The target was an adenosylcobinamide kinase from Eubacteriales, possibly a single domain of the protein, and belongs to an enzyme family involved in making coenzyme B12. Its site comprised helices and loops surrounding the ends of strands, with a nonpolar patch bordered by charged side chains. No binding was measured for this account, and every structure and outcome is a computed prediction.

Target sequence: MSKVIMVTGGSRSGKSVIAEQKAKEYGKRSVLYLATAIPIDDDMKERIRMHQERRDPEWGTYEGYRDLGEVVKNTEKNTILLDCVTVMITNILFEEEERDFDKISASEVEKLESEVIKELTNLVKAIRDEDKTLIIVSNEVGMSIVPSYRLGRIFSDISGKANQVLASLSDEVYVAISGLPLRLK

Starting minibinder, 65 residues: MSSRRFIEQLYEFLDLQFRILNDDKDFILSVYYRIKRILERRVDEEDRDEVEEYFERMGERIESN

Modelled complex:
Amino acid sequence: MSKVIMVTGGSRSGKSVIAEQKAKEYGKRSVLYLATAIPIDDDMKERIRMHQERRDPEWGTYEGYRDLGEVVKNTEKNTILLDCVTVMITNILFEEEERDFDKISASEVEKLESEVIKELTNLVKAIRDEDKTLIIVSNEVGMSIVPSYRLGRIFSDISGKANQVLASLSDEVYVAISGLPLRLK
Amino acid sequence: MSSRRFIEQLYEFLDLQFRILNDDKDFILSVYYRIKRILERRVDEEDRDEVEEYFERMGERIESN
């Protein structure tokens, strides 16, 4: 039976540790880590490689944030850990490097939001279709100081919508507070 | 082709990401390098020194975190 678990939290909440523990519980060694923090040059590759060594060496890693449903269908791993939705959103917002968020139209913002939501809903659908387990890590951006500038508001609004959709699609939802999971669903 | 406002919006965004992601250097570094690359490719010569200095300061901030 498929399972979707969402772990949210603020900065320094312990959400990633909680999510990794859940992934180990359900998948043991059969975990595919979806690394949304993908390297874009050699200097970044080296720094990210130095920091990624804490995970179980038998876990797989996929670097990407697009077409994740197809990644799920193509892996033999039974448990998927997505860490994190916040960086995924950032990557999608900046695919067009010359985009000026002060001039962006409401319809362009809606399109970016729809692209984020579609990736996440396709991912969950693939998990259900393949009878796998998904652990999702996301930030509670609204629990932090919300910036007054346009790009920050756009990012925060898309993140909030993504979290609402994911929570609706999840079987279990936790918020991490001070290293402790509080079950919301 | 960078306007002054384009540079400022990316600085503001990186500061937000630092606040949100400050407990995970891999994620902060991912956003840091993406924004750094965009600005290095797009800033005019007159802004280049300032942009380089900004990212030097932000890099030190990440390492001290």
């Amino acid at each position: 039976m498929s399972k979707v678990i969402m772990v949210t939290g603020g900065s320094r909440s312990g959400k990633s540790v909680i999510a990794e523990q859940k992934a180990k519980e359900y998948g043991k060694r059969s975990v595919l880590y979806l690394a949304t923090a993908i390297p874009i040059d050699d200097d970044m590759k080296e720094r990210i490689r130095m920091h990624q060594e804490r995970r179980d060496p038998e876990w797989g890693t996929y670097e990407g944030y697009r077409d994740l449903g197809e990644v799920v269908k193509n892996t033999e791993k039974n448990t998927i850990l997505l860490d994190c939705v916040t960086v995924m959103i950032t990557n999608i917002l900046f695919e067009e490097e010359e985009r000026d968020f002060d001039k962006i139209s409401a319809s362009e913002v809606e399109k970016l939001e729809s692209e984020v939501i579609k990736e996440l809903t396709n991912l969950v659908k693939a998990i259900r279709d393949e009878d796998k387990t998904l652990i999702i890590v996301s930030n509670e951006v609204g629990m932090s100081i919300v910036p007054s500038y346009r790009l920050g508001r756009i990012f925060s609004d898309i993140s909030g919508k993504a979290n609402q959709v994911l929570a609706s699609l999840s079987d279990e939802v936790y918020v991490a507070i001070s290293g402790l999971p509080l079950r919301l669903k | 082709m960078s306007s002054r406002r384009f540079i400022e919006q990316l600085y503001e965004f990186l500061d937000l990401q630092f606040r949100i992601l400050n407990d995970d250097k891999d994620f902060i570094l991912s956003v840091y390098y993406r924004i750094k690359r965009i600005l290095e490719r797009r800033v005019d010569e007159e802004d280049r020194d300032e942009v380089e200095e900004y990212f030097e300061r932000m890099g030190e901030r990440i390492e001290s975190n």

The binder's first helix lay against target F94, Y149, L151 and F155. The following loop passed target S11 and R12, and the second helix ran from target H51 and R47 toward E97. Each mutant was built on the best design so far, called the baseline, and compared with it.

The first mutant combined E to I at position 12, V to T at position 31 and Y to D at position 33, which together shifted predicted binding unfavorably. In the second helix, binder Y33 had hydrogen bonded to target D43 and R47, whereas the aspartate lost these bonds and sat near the like charge of target D41. Binder T31 kept little of valine's contact with target T90, although I12, in the first helix, added packing on target P147. Repulsion and lost packing may both have contributed.

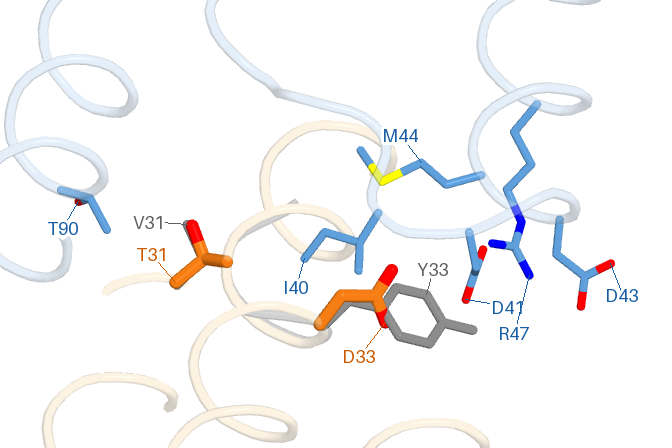
Y to D at position 33 and V to T at position 31 near target D41, D43, R47 and T90, with old side chains gray, new ones orange and target residues blue. The close-ups each come from a single predicted structure, whose polar contacts are dashed; some don't hold up in repeat predictions, and the text doesn't count them.

With E to K at position 12, R to I at position 19 and L to F at position 21 in place, the binder was expected to bind worse. Binder K12 stayed against target Y149, and I19 settled onto target I145. In the loop, F21 kept target T86 but exchanged V87 for N139. Binder Q17, F27 and V31 also lost packing, suggesting a disturbed fit that could not be assigned to one substitution.

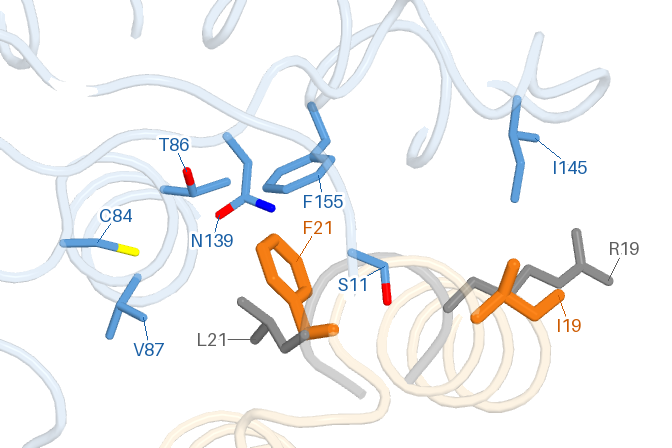
L to F at position 21 and R to I at position 19, with target T86, V87, N139 and I145.

For N to P at position 22, predicted binding deteriorated. The binder's loop asparagine had hydrogen bonded to target S11, which proline merely rested against. Binder Q17 and I20 both left target F155, so the rigid ring may have reshaped the loop and the adjoining helix end.

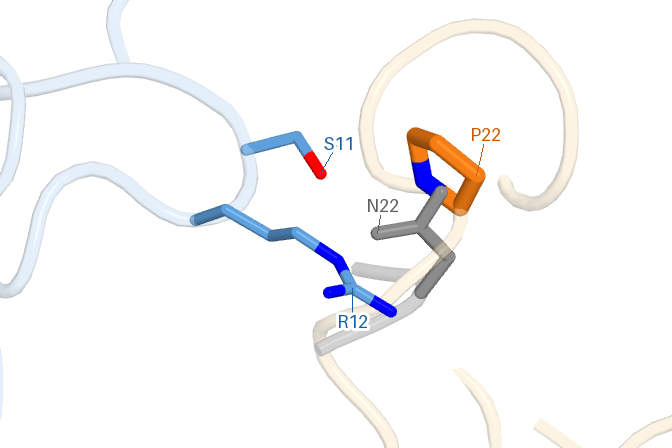
N to P at position 22, with target S11 and R12.

Modelled binding strength for Q to W at position 9 was lower than the baseline's. This first-helix residue moved from target F101 to D102 and Y149, while binder I20 lost target V141. The bulky indole perhaps fitted poorly enough to displace the helix.

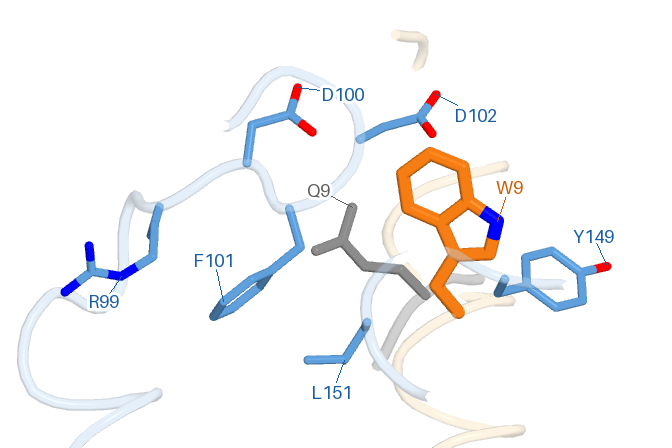
Q to W at position 9, with target F101, D102 and Y149.

Substituting R to K at position 34 left predicted affinity about as it was, and the baseline was retained. Lysine still lay against target N91 and F94, but gave up arginine's contact with target I40 and its hydrogen bonds to N91 and the F94 backbone. Those bonds apparently added little.

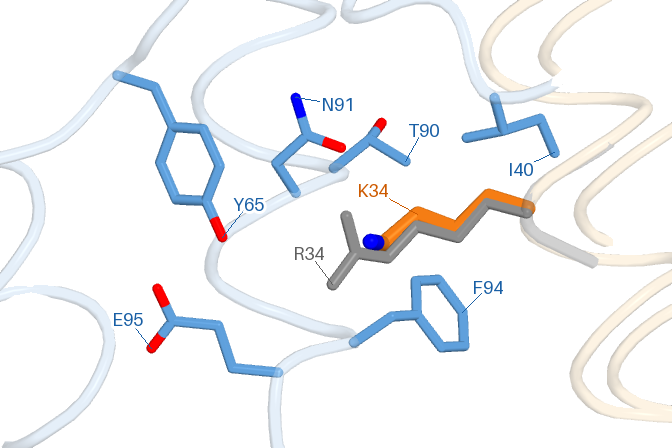
R to K at position 34, with target I40, N91 and F94.

The mutant with F to Y at position 13 was predicted to bind more tightly and became the baseline. The ring, in the binder's first helix, kept its packing on target T90, F94, L151 and F155, and now also reached L93. Its hydroxyl hydrogen bonded to target T90. Tyrosine probably suited this pocket because it satisfied a polar group without sacrificing aromatic packing.

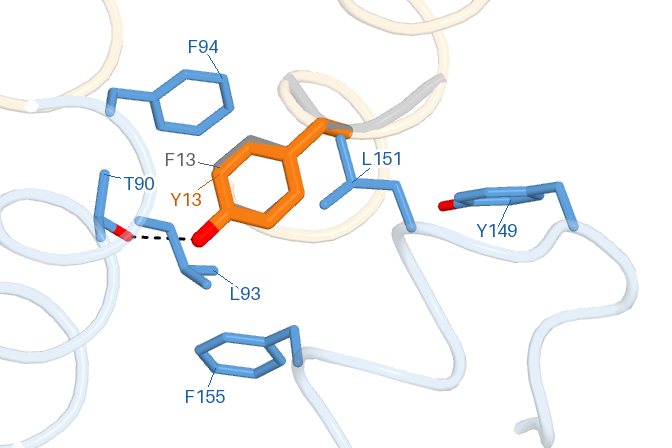
F to Y at position 13, with target T90, L93, F94, L151 and F155.

D to E at position 24, when placed in the baseline, left computed binding much where it was and was not kept. The binder's loop aspartate had sat near the like charge of target D83, and the longer glutamate formed a salt bridge with target R54. Binder D23 lost its salt bridge to target K15, which may have offset the gain.

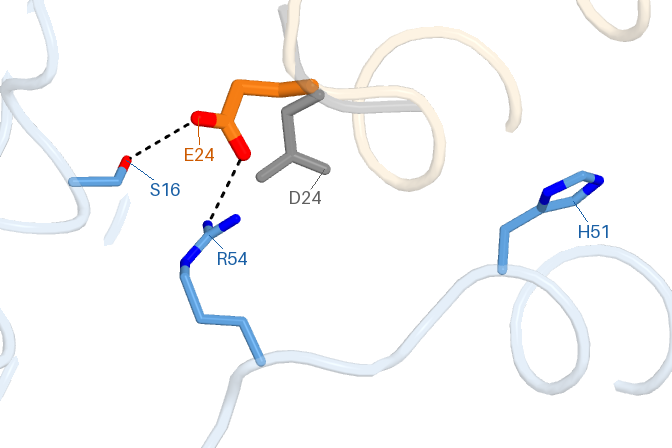
D to E at position 24, with target H51 and R54.

With F to Q at position 6, the binder was expected to bind better, and this mutant became the baseline. The phenylalanine, early in the first helix, had only grazed target E97 and R99, whereas glutamine hydrogen bonded to target D100. Binder E8 and Q9 gained contact with target Y149, although Q9 lost hydrogen bonds to target D100 and F101, and Y13 left target L93. A polar side chain seemed a better match for this charged edge.

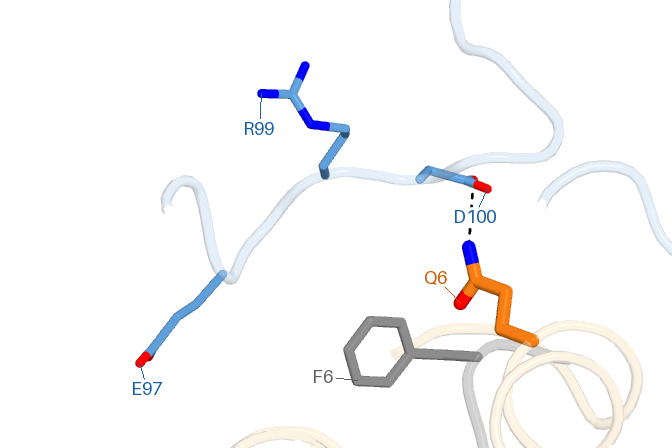
F to Q at position 6, with target E97, R99 and D100.

For R to Y at position 42, predicted binding deteriorated sharply. The arginine, late in the binder's second helix, had hydrogen bonded to the backbone of target E97. The mutant could not be placed reliably on the target, so its contacts offered no explanation.

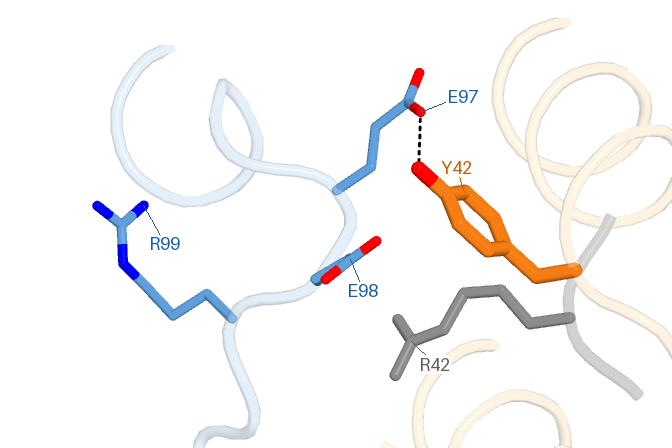
R to Y at position 42, with target E97, E98 and R99.

Modelled binding strength for R to K at position 34, now on the updated baseline, was again about level, and arginine stayed. Lysine preserved the packing on target N91 and F94 without the hydrogen bonds, consistent with packing being the more useful role.

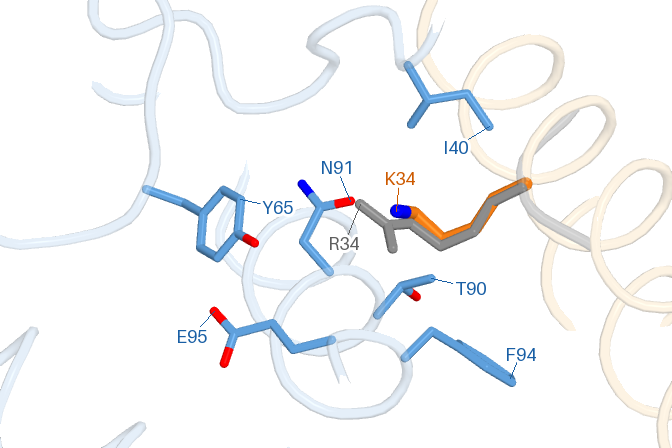
R to K at position 34, with target N91 and F94.

Substituting N to V at position 22 greatly weakened predicted affinity. Both residues made only marginal contact with target S11 and R12, so the contacts did not explain the loss. Asparagine can adopt backbone angles that valine and proline disfavor, and both results at this position could reflect a requirement of the binder's loop.

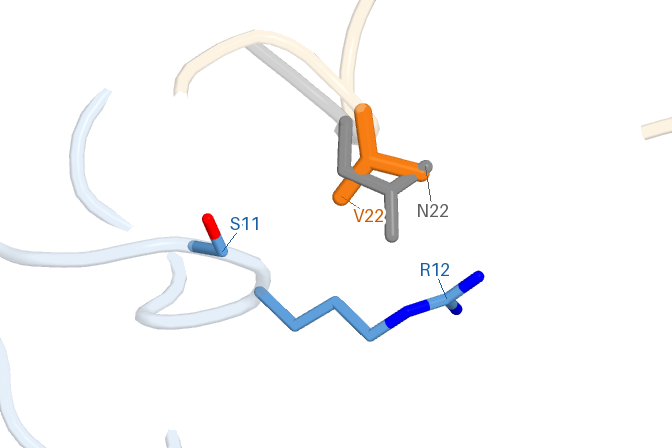
N to V at position 22, with target S11 and R12.

The mutant combining E to D at position 8, F to N at position 27 and L to Y at position 29 was predicted to bind more tightly, and all three substitutions entered the baseline. In the second helix, binder N27 gave up packing on target A37 and C84, kept V87 and hydrogen bonded to target D83. Binder Y29 packed on and hydrogen bonded to target R47, which leucine had hardly reached. Binder D8 remained against target Y149 but lost glutamate's hydrogen bond. Giving polar partners to charged target residues plausibly helped, although no substitution was tested alone.

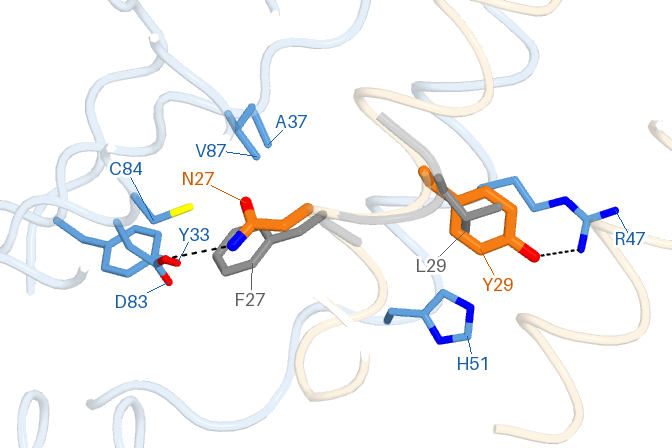
F to N at position 27 and L to Y at position 29, with target R47, D83 and V87.

R to T at position 34, when placed in this baseline, left computed binding essentially unmoved and was not adopted. Threonine retained only the contact with target F94, the partner shared by every residue tried here. Neither length nor positive charge appeared necessary.

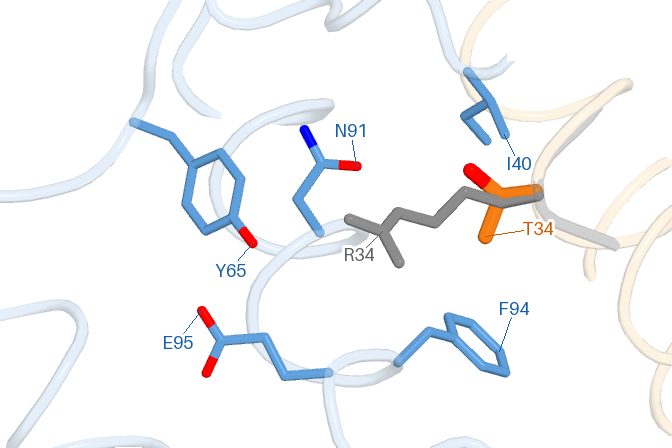
R to T at position 34, with target N91 and F94.

With D to E at position 24 in the newer baseline, the binder was expected to bind about the same, and aspartate was retained. Glutamate remained near target D83 and formed a salt bridge with target K15, while binder D23 lost its own. One acidic partner seemed simply to have replaced another.

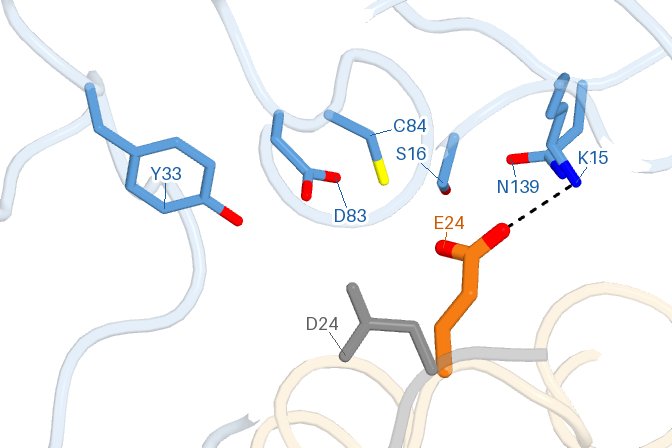
D to E at position 24, with target K15 and D83.

For R to Y at position 42 on this baseline, predicted binding persisted roughly unchanged, and the substitution was not kept. Tyrosine hydrogen bonded to target E97 and lay against E97 and E98, much like arginine. The earlier large loss therefore depended on the surrounding sequence or reflected uncertainty in that prediction.

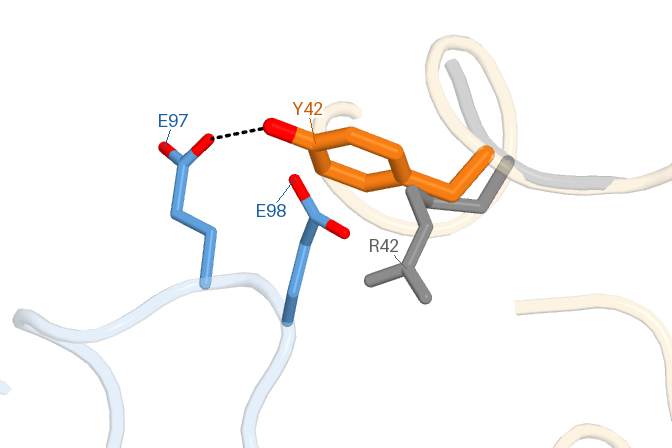
R to Y at position 42, with target E97 and E98.

Modelled binding strength for R to H at position 37 was about level with the baseline, which stood. This second-helix residue still packed on target I40, and a hydrogen bond to target E97 replaced the salt bridge. A polar contact apparently sufficed.

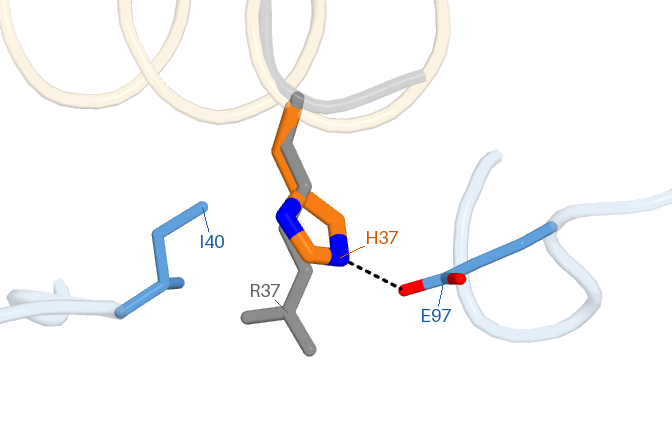
R to H at position 37, with target I40 and E97.

Substituting E to D at position 12, D to E at position 26 and Y to P at position 29 weakened predicted affinity. Binder E12 had hydrogen bonded to target S148 and the Y149 backbone, but the shorter aspartate only rested on Y149. Binder E26 gained a salt bridge to target R55 and a hydrogen bond to the target's Y33, yet approached the like charge of target D83. Binder P29 lost the hydrogen bond to target R47, and proline may also have strained the helix. These effects could not be separated.

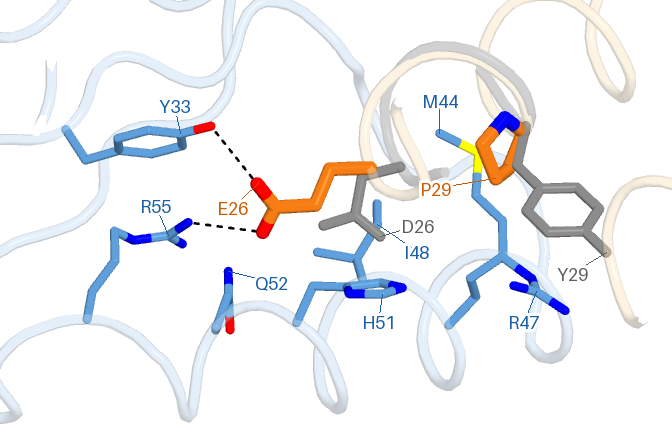
D to E at position 26 and Y to P at position 29, with target R47, H51 and R55.

The mutant with Y to M at position 33 was predicted to bind about as tightly as the baseline and was not carried forward. Methionine only brushed target I40 and D41, losing tyrosine's contacts with target D43, M44 and R47. Binder Y29 and S30 gained packing on target M44, perhaps in compensation.

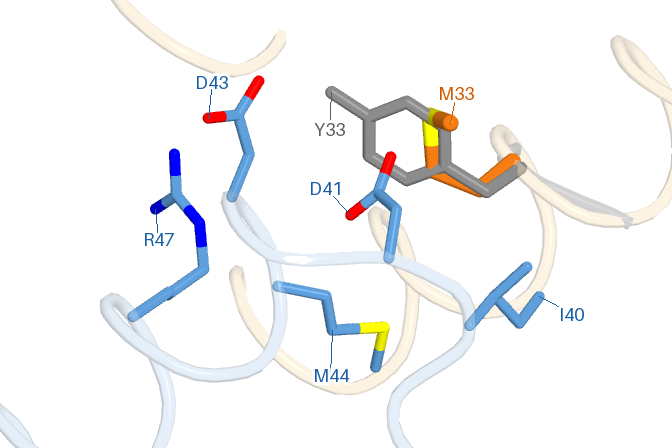
Y to M at position 33, with target I40, D41, D43, M44 and R47.

The best design overall carried F to Q at position 6, E to D at position 8, F to Y at position 13, F to N at position 27 and L to Y at position 29. It was predicted to bind far better than the starting design, with a confidently modelled interface.

Final sequence: MSSRRQIDQLYEYLDLQFRILNDDKDNIYSVYYRIKRILERRVDEEDRDEVEEYFERMGERIESN

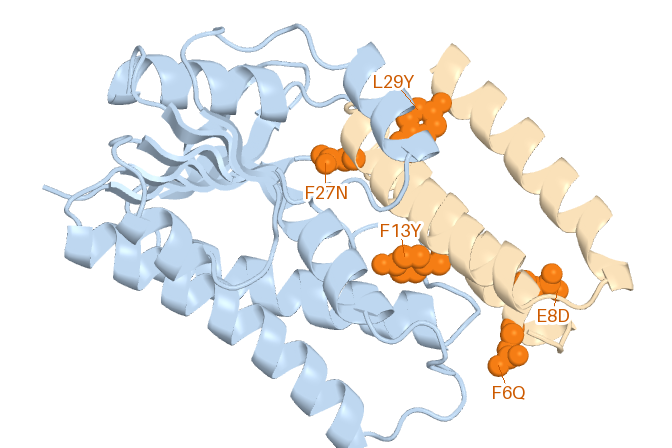
The final complex, with the target pale blue, the binder pale orange and side chains that differ from the start as orange spheres.

The predictions favored a binder that covered the target's nonpolar patch and offered hydrogen bonds to the polar groups around it. The clearest single gains came from tyrosine at position 13, packed among target F94, L151 and F155 and bonded to T90, and glutamine at position 6, facing target D100. Asparagine at 27 and tyrosine at 29, paired with target D83 and R47, were favored as a set with aspartate at 8. Binder L10, I20, L21, V31, I35 and I38 supplied nonpolar packing, and E12 held the target loop at S148 and Y149, although none was varied alone.

Positions 24, 34 and 37 tolerated the alternatives tried, position 33 accepted methionine, and tyrosine at 42 was neutral at best. The predictions favored keeping asparagine at 22, and argued against proline or valine there and tryptophan at 9. On the weaker evidence of combined substitutions, they also discouraged replacing E12, putting proline in the second helix, and bringing additional acidic side chains close to target D41 or D83.